Designing a minibinder for a Prunus ubiquitin-like domain-containing protein

The target is a ubiquitin-like domain-containing protein from Prunus, or possibly one domain of it: MTSIYVVCRGIVYPALLIPFTTRIIDLKQLIWQVFQVPILPERQELSCGQLLRDELTLQDYGIPPNAAIHVLVKIHVRICLSSQGPYYDYVVHEGTTMGDLKARLHADHGVVIENKVLRTNTTHHDDRTQLWAAGAVEGTELYLDDPRPRGRPRRGG

The starting minibinder: NLEELEEEEEEFEEMAQEMRREVDDPEIRRELEEIVREYEENRDSMTREELRRLFRRLMILLYRYLRRRGPEAQRRFFIRQ

This is the structural model for those sequences.
């Protein structure tokens, strides 16, 4: 037996006493049933320093007593550099921050991210904002904007 | 592989014993005894997947009970553990 804390969307739930041999898929079922979290097990992504695979156990990962297990939802998002592209598609969890997305975009594709901000609709989000807090859902498009007001782009040299 | 099954059996038995001490709801106790009976009757022929299915039923039953009783029962159960 061991004790863990479930953390979901900024909420730390009461400690959960469970067998150390509990599979991650079974933990997802308990989270759904016990905490009334409206996230079906198949949409849950669990993390404790790393993403946790369904077929493995808490014991397999060596989860320490009183560890925080983060509940995240997998979503597809698209990062748009303009209305006409280029577009970059990502499968991430809703706990991913805007800063994380920008860093991945830069690392993966060499995109310039300095002084750029991710926007949903008309709202610019700071780097610490998580996708769920920005209202992001499956299929959400985020635009990588320069937040400074500007006229028509100038032709560079 | 057989060592992993034995560990899972020990965890199942430990949880079932703890639930027998805690659960006072007659309906929930009946369901608990049904799960335990299935375990005892099939222990020698049970696969790991069958045990895990029983264990999931046991855990869901526990937290269905705790949910009906409210946060006070949940705190009492966790304190004893």
């Amino acid at each position: 037996m061991t004790s863990i804390y479930v953390v979901c969307r900024g909420i730390v739930y009461p400690a959960l006493l469970i067998p150390f041999t509990t599979r991650i898929i079974d933990l997802k079922q308990l989270i759904w049933q016990v905490f009334q979290v409206p996230i079906l097990p198949e949409r849950q992504e669990l993390s404790c320093g790393q993403l946790l695979r369904d077929e493995l156990t808490l014991q397999d990962y060596g989860i320490p007593p009183n560890a925080a297990i983060h509940v995240l939802v997998k979503i597809h998002v698209r990062i748009c550099l303009s209305s006409q592209g280029p577009y970059y598609d990502y499968v991430v969890h809703e706990g991913t921050t805007m800063g994380d997305l920008k860093a991945r975009l830069h690392a993966d594709h060499g995109v310039v991210i300095e002084n750029k901000v991710l926007r949903t609709n008309t709202t610019h989000h700071d780097d610490r904002t998580q996708l769920w807090a920005a209202g992001a859902v499956e299929g959400t498009e985020l635009y990588l904007d320069d937040p400074r007001p500007r006229g028509r782009p100038r032709r560079g040299g | 592989n057989l060592e992993e099954l034995e560990e899972e059996e020990e965890e199942f038995e430990e949880m079932a014993q703890e639930m027998r001490r805690e659960v006072d709801d007659p309906e929930i106790r009946r369901e608990l005894e049904e799960i335990v009976r299935e375990y005892e009757e099939n222990r020698d022929s049970m696969t790991r997947e069958e045990l895990r299915r029983l264990f999931r039923r046991l855990m869901i039953l526990l937290y269905r009970y705790l949910r009906r009783r409210g946060p006070e029962a949940q705190r009492r159960f966790f304190i004893r553990q």

Every structure and binding outcome here comes from computational prediction, not from measurement.

What does I60P do to the starting binder? Predicted affinity falls. Neither version has a reliable placement on the target, so contacts cannot explain the result. Proline lacks a backbone NH and may disrupt helix 3, where this position sits.

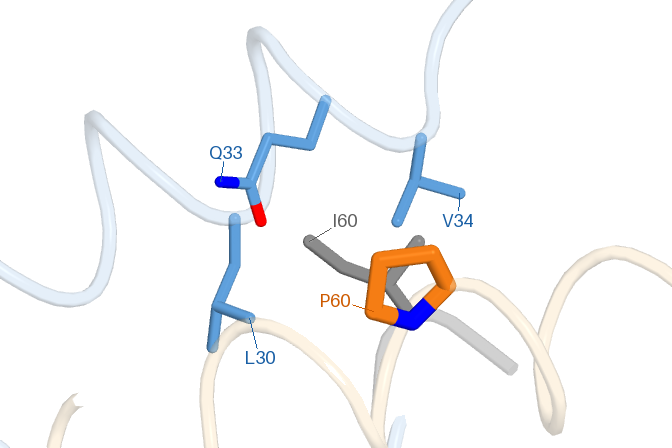
I60P near target L30, Q33 and V34, with the old binder overlaid on the new pose, the old side chain gray, the new one orange and target residues blue. In every panel, a dashed line is a polar contact in that particular model; the discussion ignores those that don't recur across predictions.

How does R52K/M59Q, also in helix 3, compare with the start? It comes out behind in the prediction. One mutation keeps a positive charge and the other makes a hydrophobic position polar, but the binding mode remains uncertain and their effects cannot be separated.

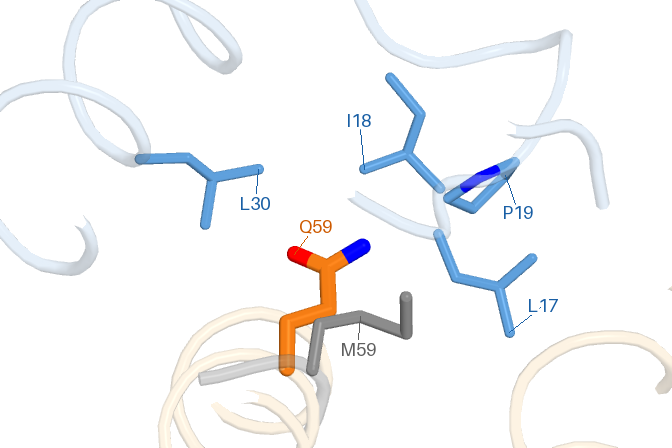
M59Q near target L17, I18, P19 and L30, with the old binder overlaid.

What about M59V/Y63L? This mutant is expected to be a weaker binder than the start. Both helix 3 side chains become smaller hydrophobic ones, and there is still no dependable model of the complex to show why that matters.

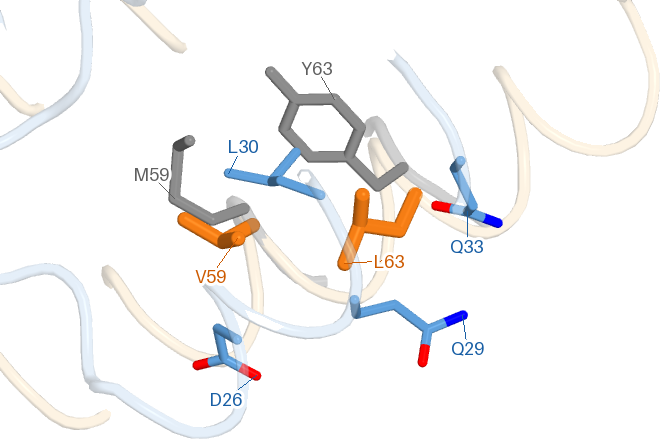
M59V/Y63L near target D26, Q29, L30 and Q33, with the old binder overlaid.

How does M59Y fare alone? It is predicted to be deleterious. An aromatic ring in place of flexible methionine leaves the docking unresolved, and the starting design remains the current lead.

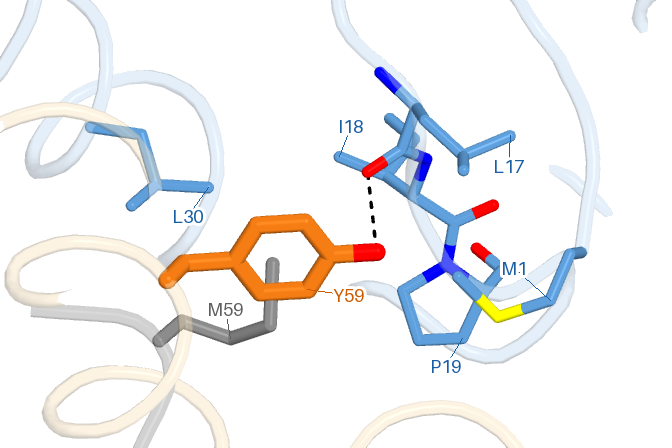
M59Y with target M1, L17, I18, P19 and L30.

What follows from E4A/Y63N? Predicted affinity rises, and the mutant becomes the current lead, now with a defined binding mode. Binder N63 rests against target L16 and V34 and hydrogen bonds to the backbone of target L17, while A4 in helix 1 makes no lasting contact. A small amide plausibly suits this exposed backbone better than bulky tyrosine, although the pairing leaves the credit unassigned.

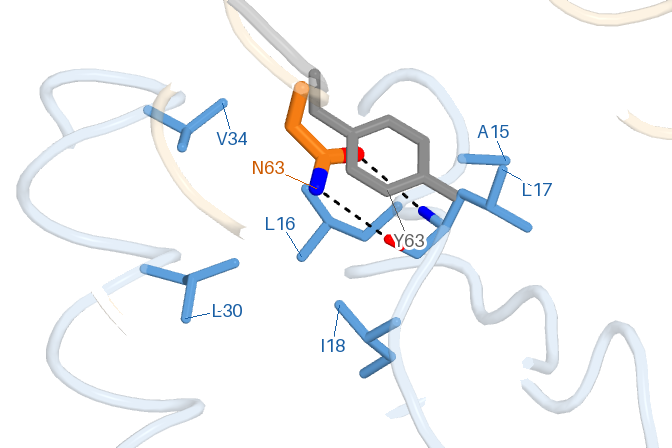
Y63N near target L16, L17 and V34, with the old binder overlaid.

What is the effect of Q74R in helix 4? It brings a predicted gain and is carried forward. The contacts offer no explanation: both side chains only graze target A15, and binder R67 loses its packing against target V34.

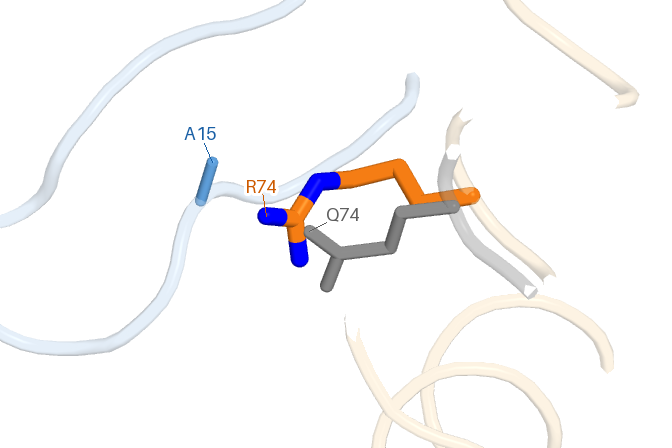
Q74R beside target A15.

How does R52H in helix 3 perform? It comes out ahead in the prediction and joins the current lead. Binder R52 lies against target R23, putting positive charges together, whereas the mostly neutral histidine keeps the packing and adds a hydrogen bond, probably easing repulsion. In helix 1, E7 gains a hydrogen bond to target Q59, and E11 gains bonds to the backbone of target F20 and T21. Binder F78 loses contact with target S3 and L17.

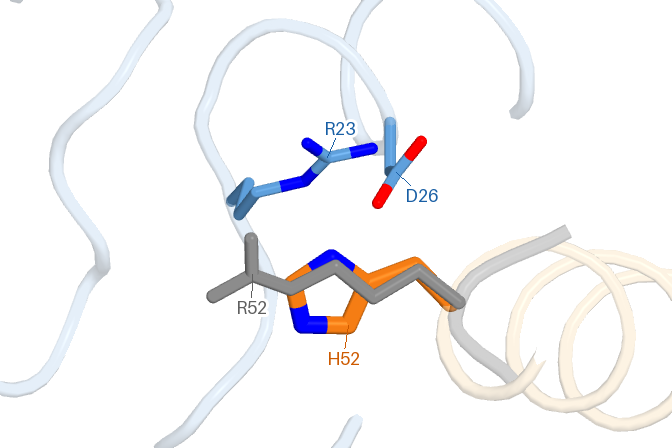
R52H with target R23 and D26.

Does the charge reversal E6K matter? It is predicted to be neutral and is not kept. Neither residue at this helix 1 position engages the target consistently, and binder I79 leaves target S3 at no evident cost.

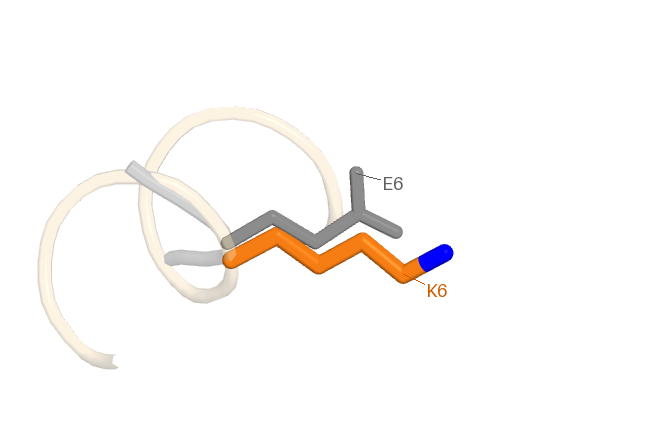
E6K, with no target residue near enough to draw.

What happens with A4R/R56L? The pair is predicted to be beneficial and becomes the current lead. Where alanine makes no stable contact, binder R4 forms a salt bridge with target D60. In helix 3, R56 bridges to target D26 but sits near positive target R23; leucine gives up that bridge, avoids the like charge and packs against target D26, Q29 and L30. Either mutation could contribute. Binder R74 also gains a hydrogen bond to target S3, while binder H52 loses its bond to target R23.

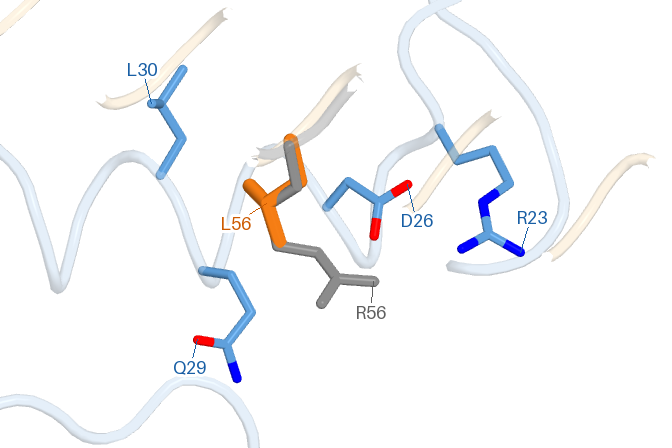
R56L with target R23, D26, Q29 and L30.

Where does M15D in helix 1 leave the binder? Predicted affinity falls. Methionine covers target M1 and P19, while aspartate reaches only M1. Binder M59 also trades its contacts with target I18 and T22 for target M1. A short, charged side chain seems poorly suited to this nonpolar patch.

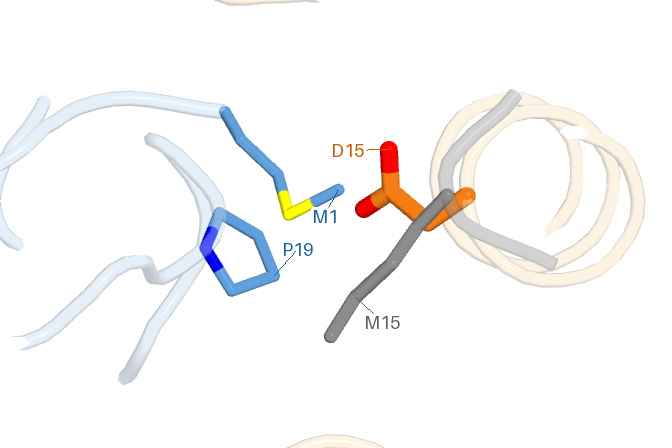
M15D with target M1 and P19.

How does R64K in helix 3 compare? Predicted affinity holds about level, and the current lead keeps arginine. R64 hydrogen bonds to the side chain and backbone of target Q33, whereas lysine merely brushes target Q33 and V34. Those bonds apparently add little, perhaps because water competes for them.

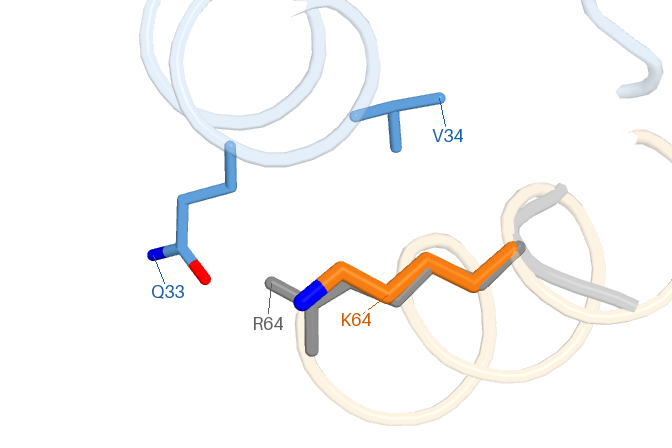
R64K with target Q33 and V34.

What does R4D do in helix 1? The result is a predicted loss. The salt bridge with target D60 disappears, and aspartate finds no regular partner. Hydrogen bonds from binder E7 to target Q59 and from binder E11 to the target T21 backbone go too, although binder H52 regains its bond to target R23. Arginine probably helps anchor this end of the helix.

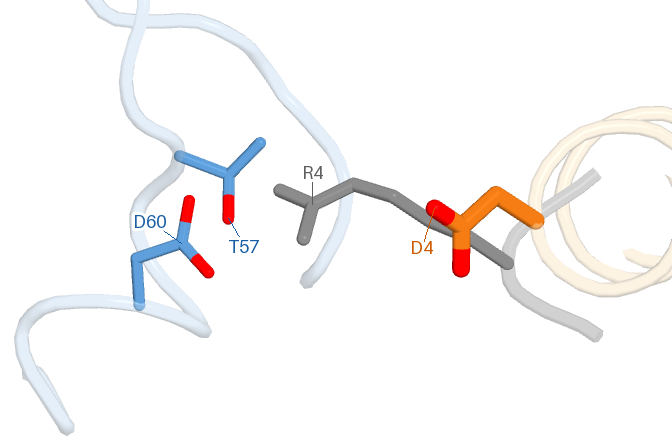
R4D with target T57 and D60.

And R4D/L56R together? Predicted affinity falls sharply. The bridge to target D60 is again missing, and binder R56 gives up leucine's contact with target L30 while returning a positive charge near target R23. Since R4D alone costs less, leucine appears the better fit at 56, even though arginine restores the salt bridge with target D26.

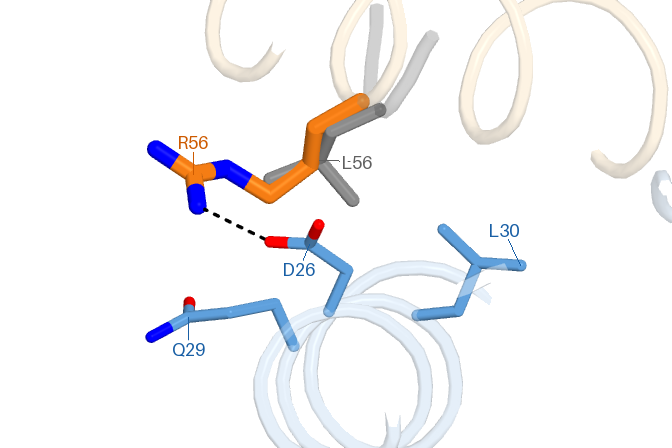
L56R with target D26, Q29 and L30.

How does R4D/N63L turn out? It is expected to be a much weaker binder than the current lead, and it no longer docks in a dependable way. Leucine is close to asparagine in size, but its side chain cannot hydrogen bond to the backbone of target L17. R4D alone retains a defined pose, which suggests that binder N63 helps fix helix 3 in place.

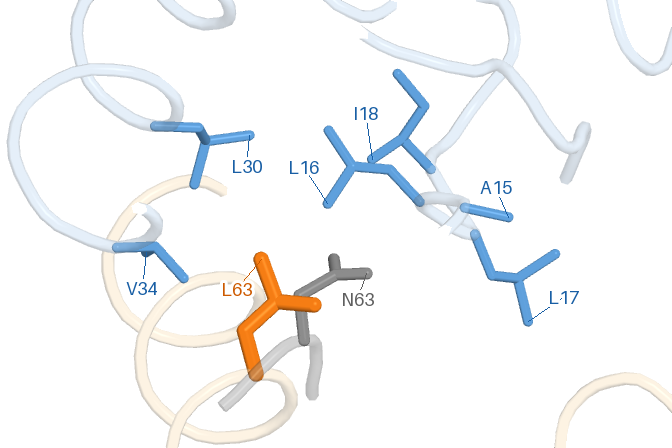
N63L near target L16, L17 and V34.

What comes of E8D/N63E? It comes out behind in the prediction. The shorter D8 in helix 1 only skims target T21, which E8 lies against. Binder E63 still touches target V34 but loses target L16 and the backbone bond to L17, possibly because a carboxylate cannot donate a hydrogen bond. Binder L56 and I60 also lose some packing. Neither mutation can be singled out.

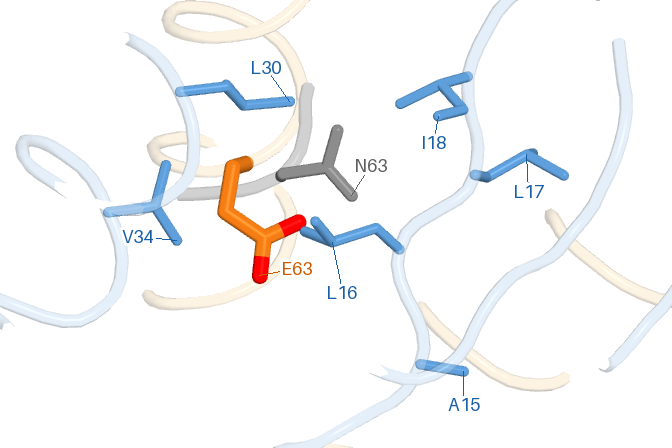
N63E near target L16, L17 and V34.

What difference does E7Q/R80A make? Predicted affinity is essentially unchanged, so the current lead stands. Binder Q7 preserves the hydrogen bond to target Q59 and adds contact with target T21. In the binder's tail, A80 loses arginine's packing against target F20 but keeps the backbone-to-backbone bond with target M1, which needs no long side chain.

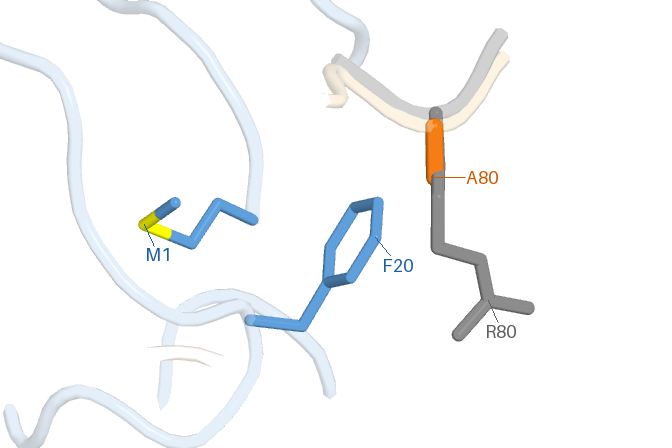
R80A with target M1 and F20.

What about E7Q by itself? It too is predicted to be neutral and is not adopted. Glutamine again touches target T21 and, like glutamate, bonds to target Q59, so the charge seems dispensable. The result also implies that R80A has little effect in the preceding pair.

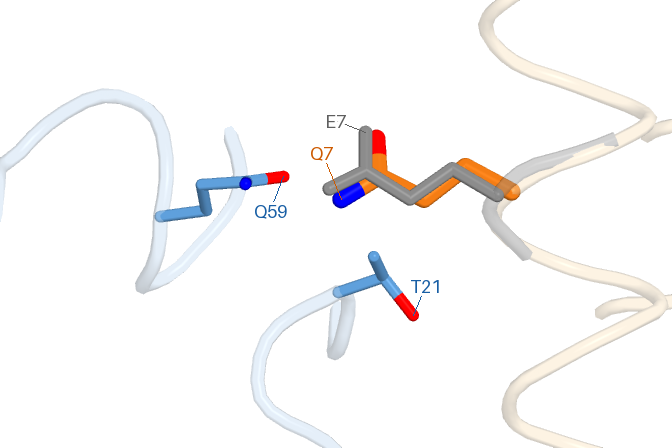
E7Q with target T21 and Q59.

How does E22N, late in helix 1, fare? It comes out about even in the prediction and is left out. Neither side chain holds on to the target, and a new contact between binder E18 and target M1 brings no clear benefit.

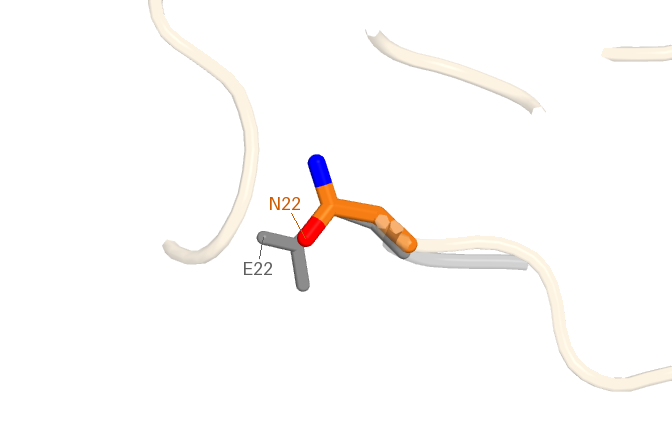
E22N, with no target residue near enough to draw.

What is the consequence of E11K in helix 1? It gives a large predicted loss. Glutamate nestles against target P19 and F20 and hydrogen bonds to the backbone of F20 and T21 and the T21 side chain. Lysine keeps none of this, presumably because the target loop calls for a hydrogen bond acceptor. Binder R4, E7 and E8 also lose their contacts with target D60, Q59 and T21, respectively.

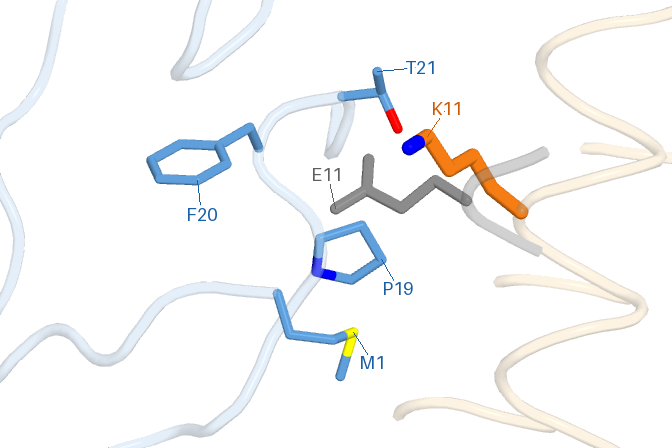
E11K with target M1, P19, F20 and T21.

The best design overall carries E4R/R52H/R56L/Y63N/Q74R, has a confidently modelled interface and is expected to be a far stronger binder than the start: NLERLEEEEEEFEEMAQEMRREVDDPEIRRELEEIVREYEENRDSMTREELHRLFLRLMILLNRYLRRRGPEARRRFFIRQ

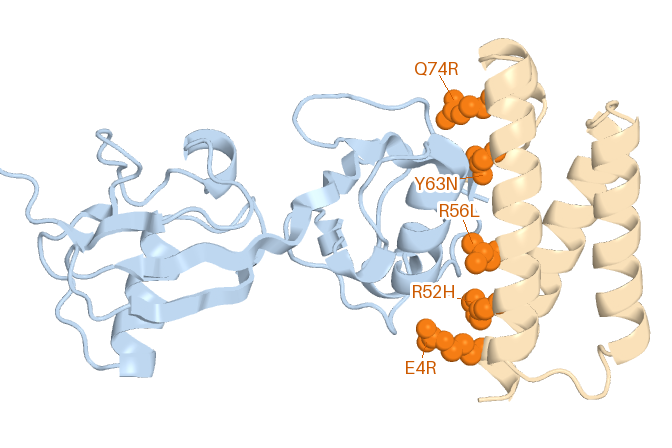
The whole final complex, with the target pale blue, the binder pale orange and side chains that differ from the start as orange spheres.

The predictions favor a binder that pairs hydrophobic packing with hydrogen bonds to the target's backbone. The clearest polar preferences are glutamate at binder position 11, for the target loop at F20 and T21, and asparagine at 63, for target L17. Between them, binder M15, F55, L56, M59, I60 and L62 cover a largely nonpolar target surface including M1, L17, I18, P19 and L30. Of these, methionine at 15 and leucine at 56 have the most direct support from mutants.

At the edges, the predictions favor arginine at binder position 4 opposite target D60, histidine at 52 beside target R23 and, for unclear reasons, arginine at 74. Binder positions 6, 7, 22, 64 and 80 tolerate the substitutions tried. The predictions argue against arginine at 52 or 56 near target R23, lysine at 11, aspartate at 4 or 15, leucine at 63 and proline at 60.